Shaping a nanobody against a helix-turn-helix regulator from Salinigranum

The starting design is a 125-residue nanobody that sits against a helix-turn-helix transcriptional regulator from Salinigranum, covering two helical stretches and an adjoining loop. All structures and binding outcomes described here are predicted by computation, and none has been measured.

Target sequence: MSTLDEYLRLLANVQRRRILQALADGGSVTVHDDDPTRHARLYHVHLPKLAAADLVDWDPVGGVAVPGPAFDDIVPLLDAIDQLSDES

Starting nanobody: QVQLVESGGGLVQAGGSLRLACIASGRTSSVHLTAWFRQAPGKEREFVAAIGKLSGSTYYGESVKGRFTISRDNAKNTVYLQMNRLKPEDTAVYFCAAGLRAGVPPYLEENYDFWGQGTQVTVSS

A model of the two together, with the target as the first chain:
């Protein structure tokens, strides 16, 4: 799987997109969701997938994510998605 | 190539309110962060508030949290700072700033690439 194909697959999920968008805006994000099912998926599915792709660094005990070594590579895709969302 | 123009500053009594506006022009689609900083005479520039483009997340300095609200009107390329319950300690020149980089802390002034000329806010007792 190419790096672009991997990134597009990761971005197809709304929880992963929201994490990456929040990281882009603030440089860190608290890993939390008020819904217990979505919260468990953040911890056991989404954050591990993003970390495996080097897009985030996170400490499951502390519950904070920061941009990983590859984060800058996905920023152009996040910008492109945002531009599409601006169309009415 | 982003130009920022602040407006809405002025003289107000303690307990009052003001709304500042920061109108952006130029390559505004490249902006990830827009923020307000302030500088009182003889003091270092202080982070006030920021808003992010991609998530719309807002960030506030501790001295203004609960009293100030930052917001954005994308149609007007304008970021607003609503300042309520103003105190004499809020007296400062307020600067709008725009940052192009993603993934950086919003409270550090070195993360902002373009700055306005500033607008004076004076809060009298």
């Amino acid at each position: 799987m190419s790096t672009l194909d991997e990134y597009l697959r990761l971005l197809a999920n709304v929880q992963r997109r929201r994490i990456l968008q929040a990281l882009a805006d603030g440089g860190s994000v608290t890993v939390h969701d008020d819904d217990p099912t979505r919260h468990a998926r953040l911890y056991h599915v989404h954050l591990p997938k993003l970390a495996a792709a080097d897009l985030v660094d996170w400490d499951p005990v502390g519950g904070v994510a920061v941009p990983g070594p590859a984060f800058d590579d996905i920023v152009p895709l996040l910008d492109a998605i945002d531009q599409l969302s601006d169309e009415s | 190539q982003v130009q920022l123009v602040e407006s809405g500053g002025g003289l107000v009594q303690a307990g009052g309110s003001l709304r500042l506006a920061c109108i952006a022009s130029g390559r505004t689609s490249s902006v990830h962060l827009t923020a307000w900083f302030r500088q009182a005479p003889g003091k270092e520039r202080e982070f006030v508030a920021a808003i992010g483009k991609l998530s719309g997340s807002t960030y506030y300095g501790e001295s203004v949290k609960g009293r100030f609200t930052i917001s954005r009107d994308n149609a007007k390329n304008t970021v607003y700072l609503q300042m309520n319950r103003l105190k004499p300690e809020d007296t400062a020149v307020y600067f709008c700033a725009a940052g192009l980089r993603a993934g950086v802390p919003p409270y550090l002034e070195e993360n902002y690439d373009f700055w306005g000329q500033g607008t004076q806010v004076t809060v009298s007792s």

Residues are numbered sequentially along each chain, without an antibody numbering scheme. The nanobody's CDR2 loop gathers around target Asp25, hydrogen bonding to it through the backbone of Lys53, Leu54, Ser55 and Gly56. Lys53 also forms a salt bridge with target Asp82, Leu54 lies between the helical stretches, and Tyr59 rests on target Asp25 and Gly26. From CDR1, His32 hydrogen bonds to target Asp79. From CDR3, Ala102 and Gly103 meet target Ala24, while Pro106 leans on target Gly26.

The first variant, S55E, ranks far lower than the starting design. Binder Ser55 lies against target Gln21 and hydrogen bonds to Asp25 through both its hydroxyl and its backbone. With glutamate there, the nanobody cannot be placed reliably on the target. A likely reason is that the substitution removes a hydrogen bond donor and brings a negative charge beside the aspartate that the loop surrounds. The starting design remains the running best.

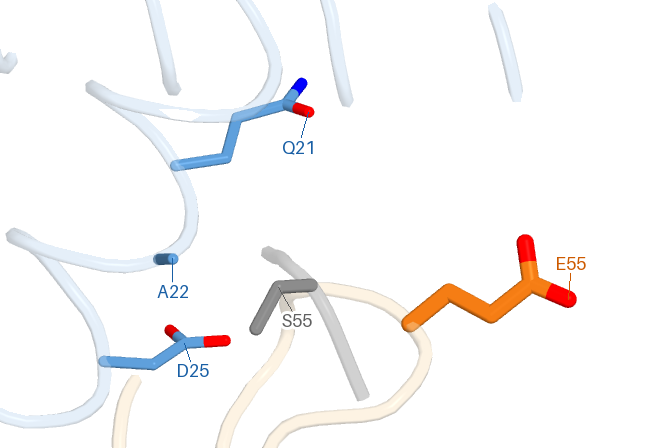
S55E is laid onto the earlier design's pose, with the old side chain in gray, the new one in orange, and target Gln21, Ala22 and Asp25 in blue. The close-ups each come from a single predicted structure, whose polar contacts are dashed; a bond that most other predictions lack is treated as absent in the text.

L54F outperforms the starting design in silico. The leucine touches target Gln21, Leu78 and Asp82. Phenylalanine keeps these contacts and the backbone bond to Asp25, and also spreads onto Ala24, Asp25 and Asp79, although binder Ser55 loses its contact with Gln21. The broad ring appears to fill the space between the helices more completely. This variant becomes the running best.

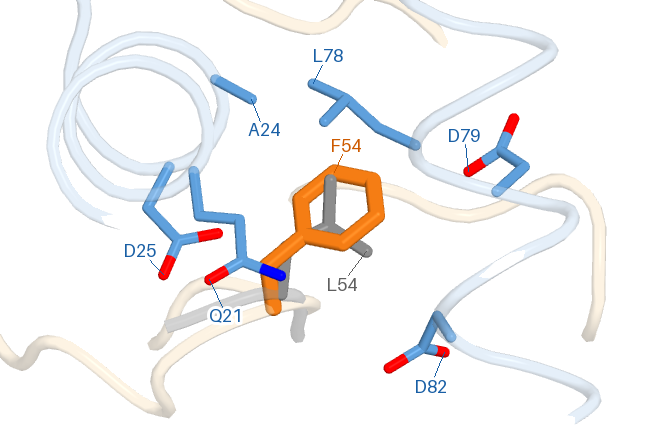
L54F is shown with target Gln21, Ala24, Asp25, Leu78, Asp79 and Asp82.

With S57N, the ranking is essentially unchanged. Binder Ser57 only grazes target Asp25, and asparagine makes similarly faint contact with Ala22 and Asp25. Neither small polar side chain seems to contribute much in this pose, and the running best keeps serine.

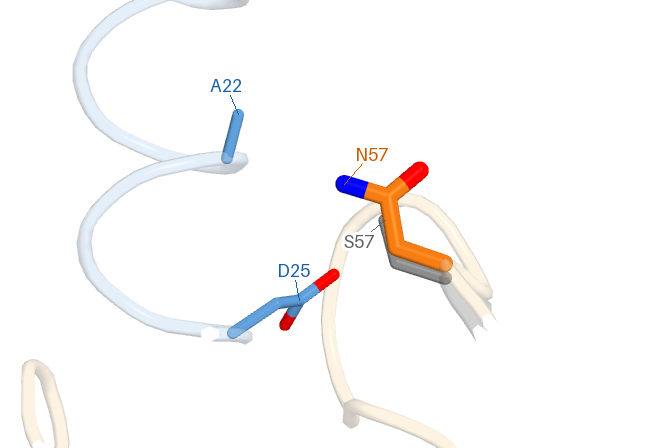
S57N is shown beside target Ala22 and Asp25.

F54N underperforms the running best by a wide margin in silico. The binder's phenylalanine spans both helical stretches, from target Gln21 and Ala24 across to Leu78 and Asp82, whereas the asparagine variant yields no trustworthy model of the complex. A short polar amide probably cannot cover this surface, and it is costly to bury without hydrogen bond partners. Phe54 stays.

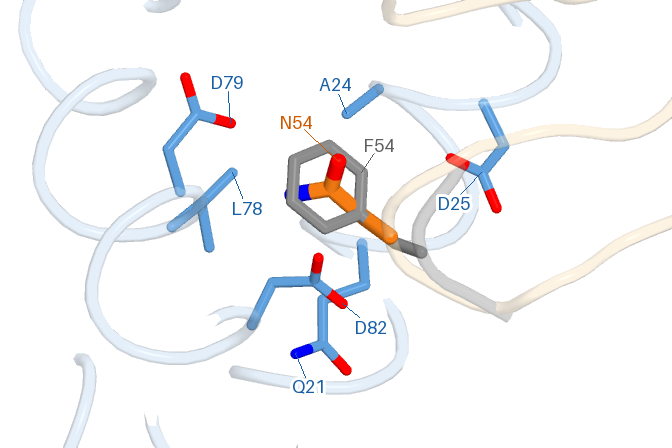
F54N appears among target Gln21, Ala24, Asp25, Leu78, Asp79 and Asp82.

In CDR1, H32Y ranks higher than the running best. Tyrosine hydrogen bonds to target Asp79 as histidine does, and its larger ring also lies against Val75. Elsewhere, the backbone of binder Ser57 gains a hydrogen bond to target Asp25. Tyrosine plausibly suits this spot because it offers a ring to the nonpolar valine and a hydroxyl to the aspartate one helical turn away. The substitution is carried forward.

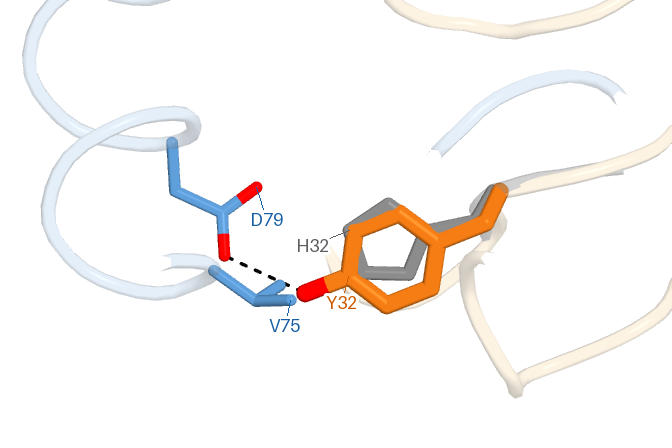
H32Y is shown with target Val75 and Asp79.

Y32F, which removes only that hydroxyl, ranks lower. The ring still meets target Val75, but both the hydrogen bond and the packing with Asp79 disappear, as does the backbone bond from binder Ser57 to target Asp25. The comparison suggests that the polar tip supplies part of tyrosine's value, and Tyr32 is retained.

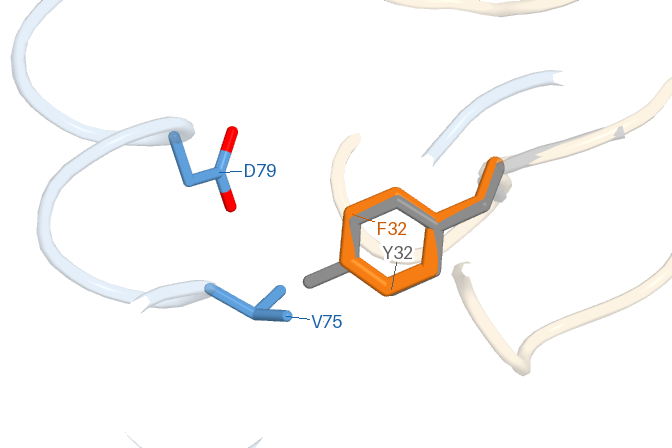
Y32F is drawn next to target Val75 and Asp79.

The double substitution Y59F+P105R outperforms the running best in silico. Binder Phe59 stays against target Asp25 and Gly26 but gives up the tyrosine's hydrogen bond to the Gly26 backbone. Binder Pro105 only brushes Gly26, whereas arginine reaches target Ser28 and hydrogen bonds to it. In addition, binder Ser57 now settles against Asp25 and bonds to it through its side chain. The new polar contacts may outweigh the lost one, but neither substitution can be credited alone. Both enter the running best.

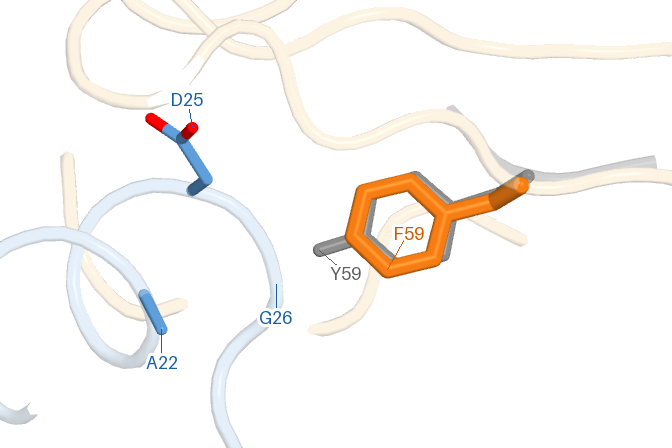
Y59F is shown with target Ala22, Asp25 and Gly26.

V104Y ranks far lower. Both valine and tyrosine at this binder position make only glancing contact with target Asp25, Gly26 and Gly27, so the contacts do not explain the drop. A bulky ring might disturb the shape of CDR3, though that is conjecture. Val104 is kept.

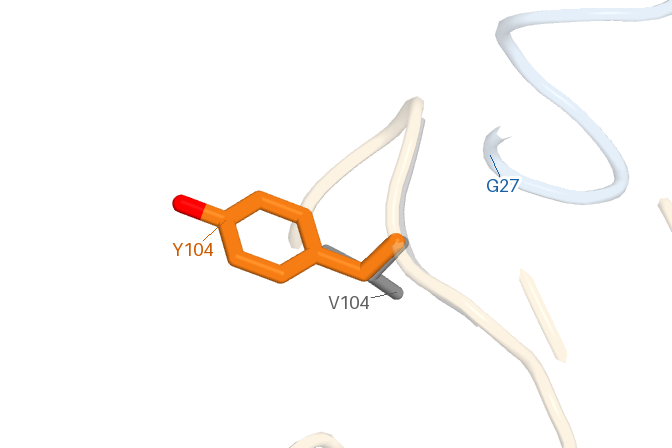
V104Y is shown near target Gly27.

The S55R variant ranks higher than the running best. By this stage, binder Ser55 contributes only its backbone bond to target Asp25. Arginine preserves that bond, stretches along target Arg18, Gln21 and Ala22, and hydrogen bonds to Gln21. Its positive charge comes close to that of Arg18, which would ordinarily be unfavorable, but the added packing and hydrogen bonding apparently more than compensate. The contrast with glutamate suggests that a long side chain is acceptable here while a negative charge near Asp25 is poorly tolerated. Arg55 is carried forward.

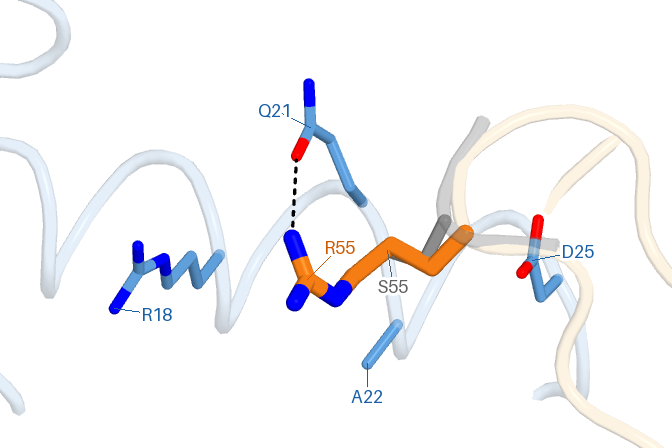
S55R is shown alongside target Arg18, Gln21, Ala22 and Asp25.

F54Y underperforms in silico. The binder's new tyrosine touches the same target residues as phenylalanine, namely Gln21, Ala24, Leu78, Asp79 and Asp82. It keeps the backbone bond to Asp25 and even adds a hydrogen bond to Asp79, so the contacts alone do not account for the result. Perhaps stripping water from the hydroxyl and fitting it into the interface costs more than the bond returns. The running best keeps Phe54.

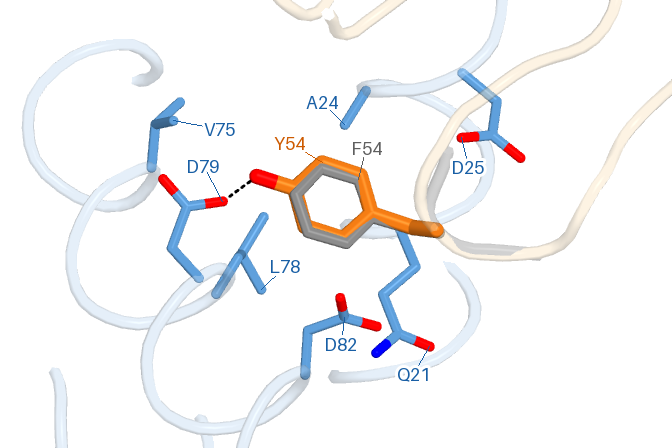
F54Y is shown among target Gln21, Ala24, Asp25, Val75, Leu78, Asp79 and Asp82.

Y32I ranks lower than the running best. Binder Tyr32 rests on target Val75 and Asp79 and hydrogen bonds to the latter, while isoleucine loses all of this and merely skims Ala24. The shorter, branched side chain seems to lack the necessary reach, and it has no donor for the aspartate. Tyrosine stays.

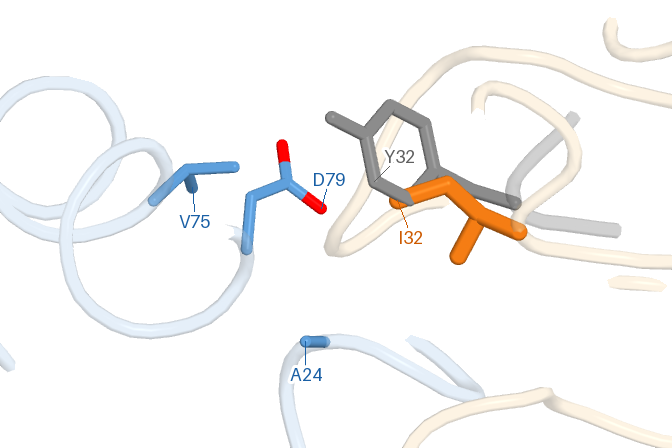
Y32I is drawn with target Ala24, Val75 and Asp79.

V104A ranks about level with the running best. Valine and alanine alike sit at the fringe of the interface, scarcely meeting target Gly26 and Gly27. Taken with the tyrosine variant, this suggests that binder position 104 can be trimmed at little cost but does not readily accept a large ring. The substitution is not adopted.

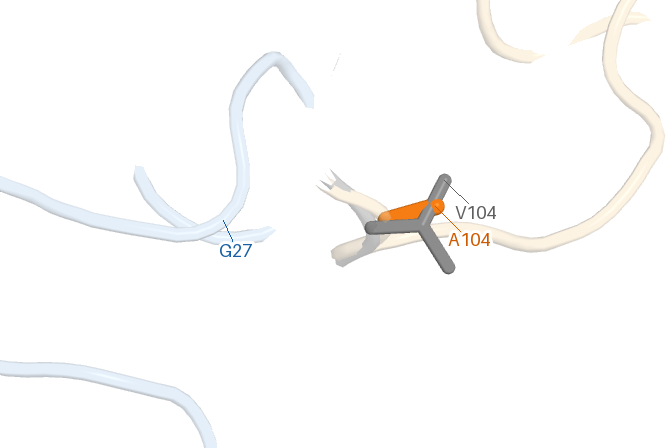
V104A is shown beside target Gly27.

With G103I, the design ranks far lower. Binder Gly103 forms a hydrogen bond with target Ala24, backbone to backbone, and the isoleucine variant has no dependable predicted placement. Such a bond draws the two main chains close together. A branched side chain probably finds no room there, or prevents a backbone conformation that glycine adopts easily. Gly103 remains.

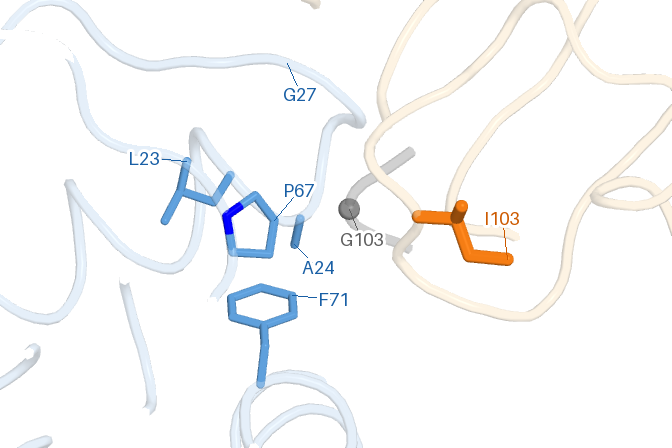
G103I is shown with target Leu23, Ala24, Gly27, Pro67 and Phe71.

F59Y+P106I underperforms the running best in silico. Binder Tyr59 keeps the ring's contacts with target Asp25 and Gly26 and regains the hydrogen bond to the Gly26 backbone, while Ile106 rests on Gly26 as proline does. No lost contact explains the decline. Proline's rigidity may help hold CDR3 in shape, or the hydroxyl at position 59 may be unhelpful, and this pair cannot separate the two possibilities. Neither substitution is kept.

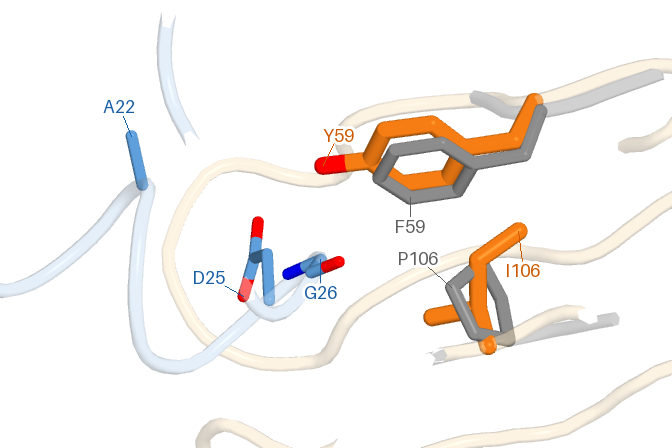
F59Y+P106I is shown with target Ala22, Asp25 and Gly26.

R55Y ranks lower. Like the binder's arginine, tyrosine covers target Arg18, Gln21 and Ala22 and retains the backbone bond to Asp25. It removes the like charge near Arg18 but also loses the hydrogen bond to Gln21. That bond, perhaps together with a positive charge facing a generally acidic site, seems to matter more than the local repulsion. Arg55 stays.

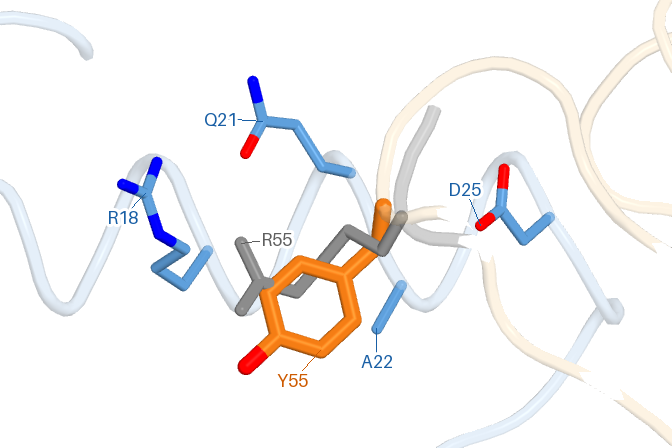
R55Y is drawn alongside target Arg18, Gln21, Ala22 and Asp25.

The A102L variant underperforms by a large margin in silico. Leucine touches the same target residues as alanine, Ala24 and Val75, but binder Tyr32 loses its own contact with Val75. The likely reading is that a methyl group already fills the available space, so the larger side chain crowds a useful neighbor without finding a new partner. Ala102 is retained.

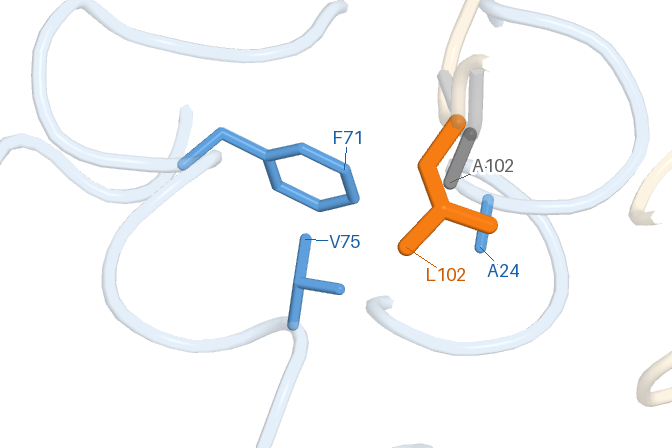
A102L is shown with target Ala24, Phe71 and Val75.

The best design overall carries H32Y+L54F+S55R+Y59F+P105R. It ranks far higher than the starting design, and its interface is predicted with confidence.

Final nanobody: QVQLVESGGGLVQAGGSLRLACIASGRTSSVYLTAWFRQAPGKEREFVAAIGKFRGSTFYGESVKGRFTISRDNAKNTVYLQMNRLKPEDTAVYFCAAGLRAGVRPYLEENYDFWGQGTQVTVSS

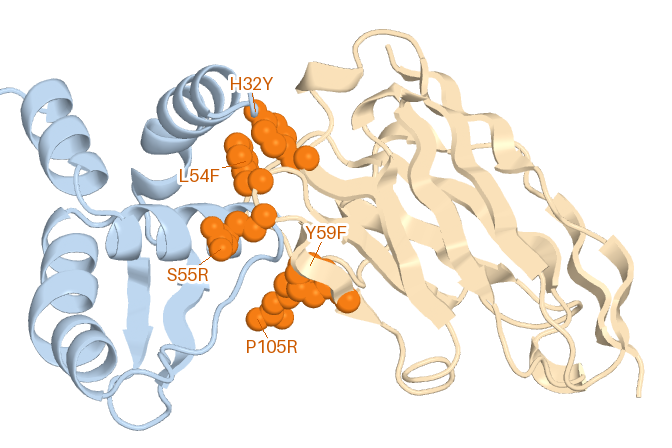
The whole final complex is shown with the target in pale blue, the binder in pale orange, and the side chains that differ from the start as orange spheres.

Against this target, the predictions favor a binder that encloses Asp25 with hydrogen bonds, supplied here by the backbone of binder residues 53 to 57 and the hydroxyl of Ser57. Around that center, they favor phenylalanine at binder position 54 to bridge the helices, tyrosine at 32 to engage both target Val75 and Asp79, and arginine at 55 to lie along the helix and bond to target Gln21. Binder Lys53 provides a complementary charge, pairing in the final model with target Asp79 in place of Asp82.

Where CDR3 approaches target Ala24, the predictions favor small residues, alanine at 102 and glycine at 103. Binder Phe59 and Pro106 cover target Gly26, though their individual contributions are unresolved. Phe59 and Arg105 are supported only as a pair, and the arginine's bond to target Ser28 is not among the final model's contacts.

The changes to avoid, by the same predictions, are glutamate at binder position 55, a small polar residue at 54, and added bulk at 102, 103 or 104. Hydroxyl groups need judging site by site: tyrosine hydrogen bonds to target Asp79 from either position 32 or 54, yet it ranks higher than phenylalanine only at 32.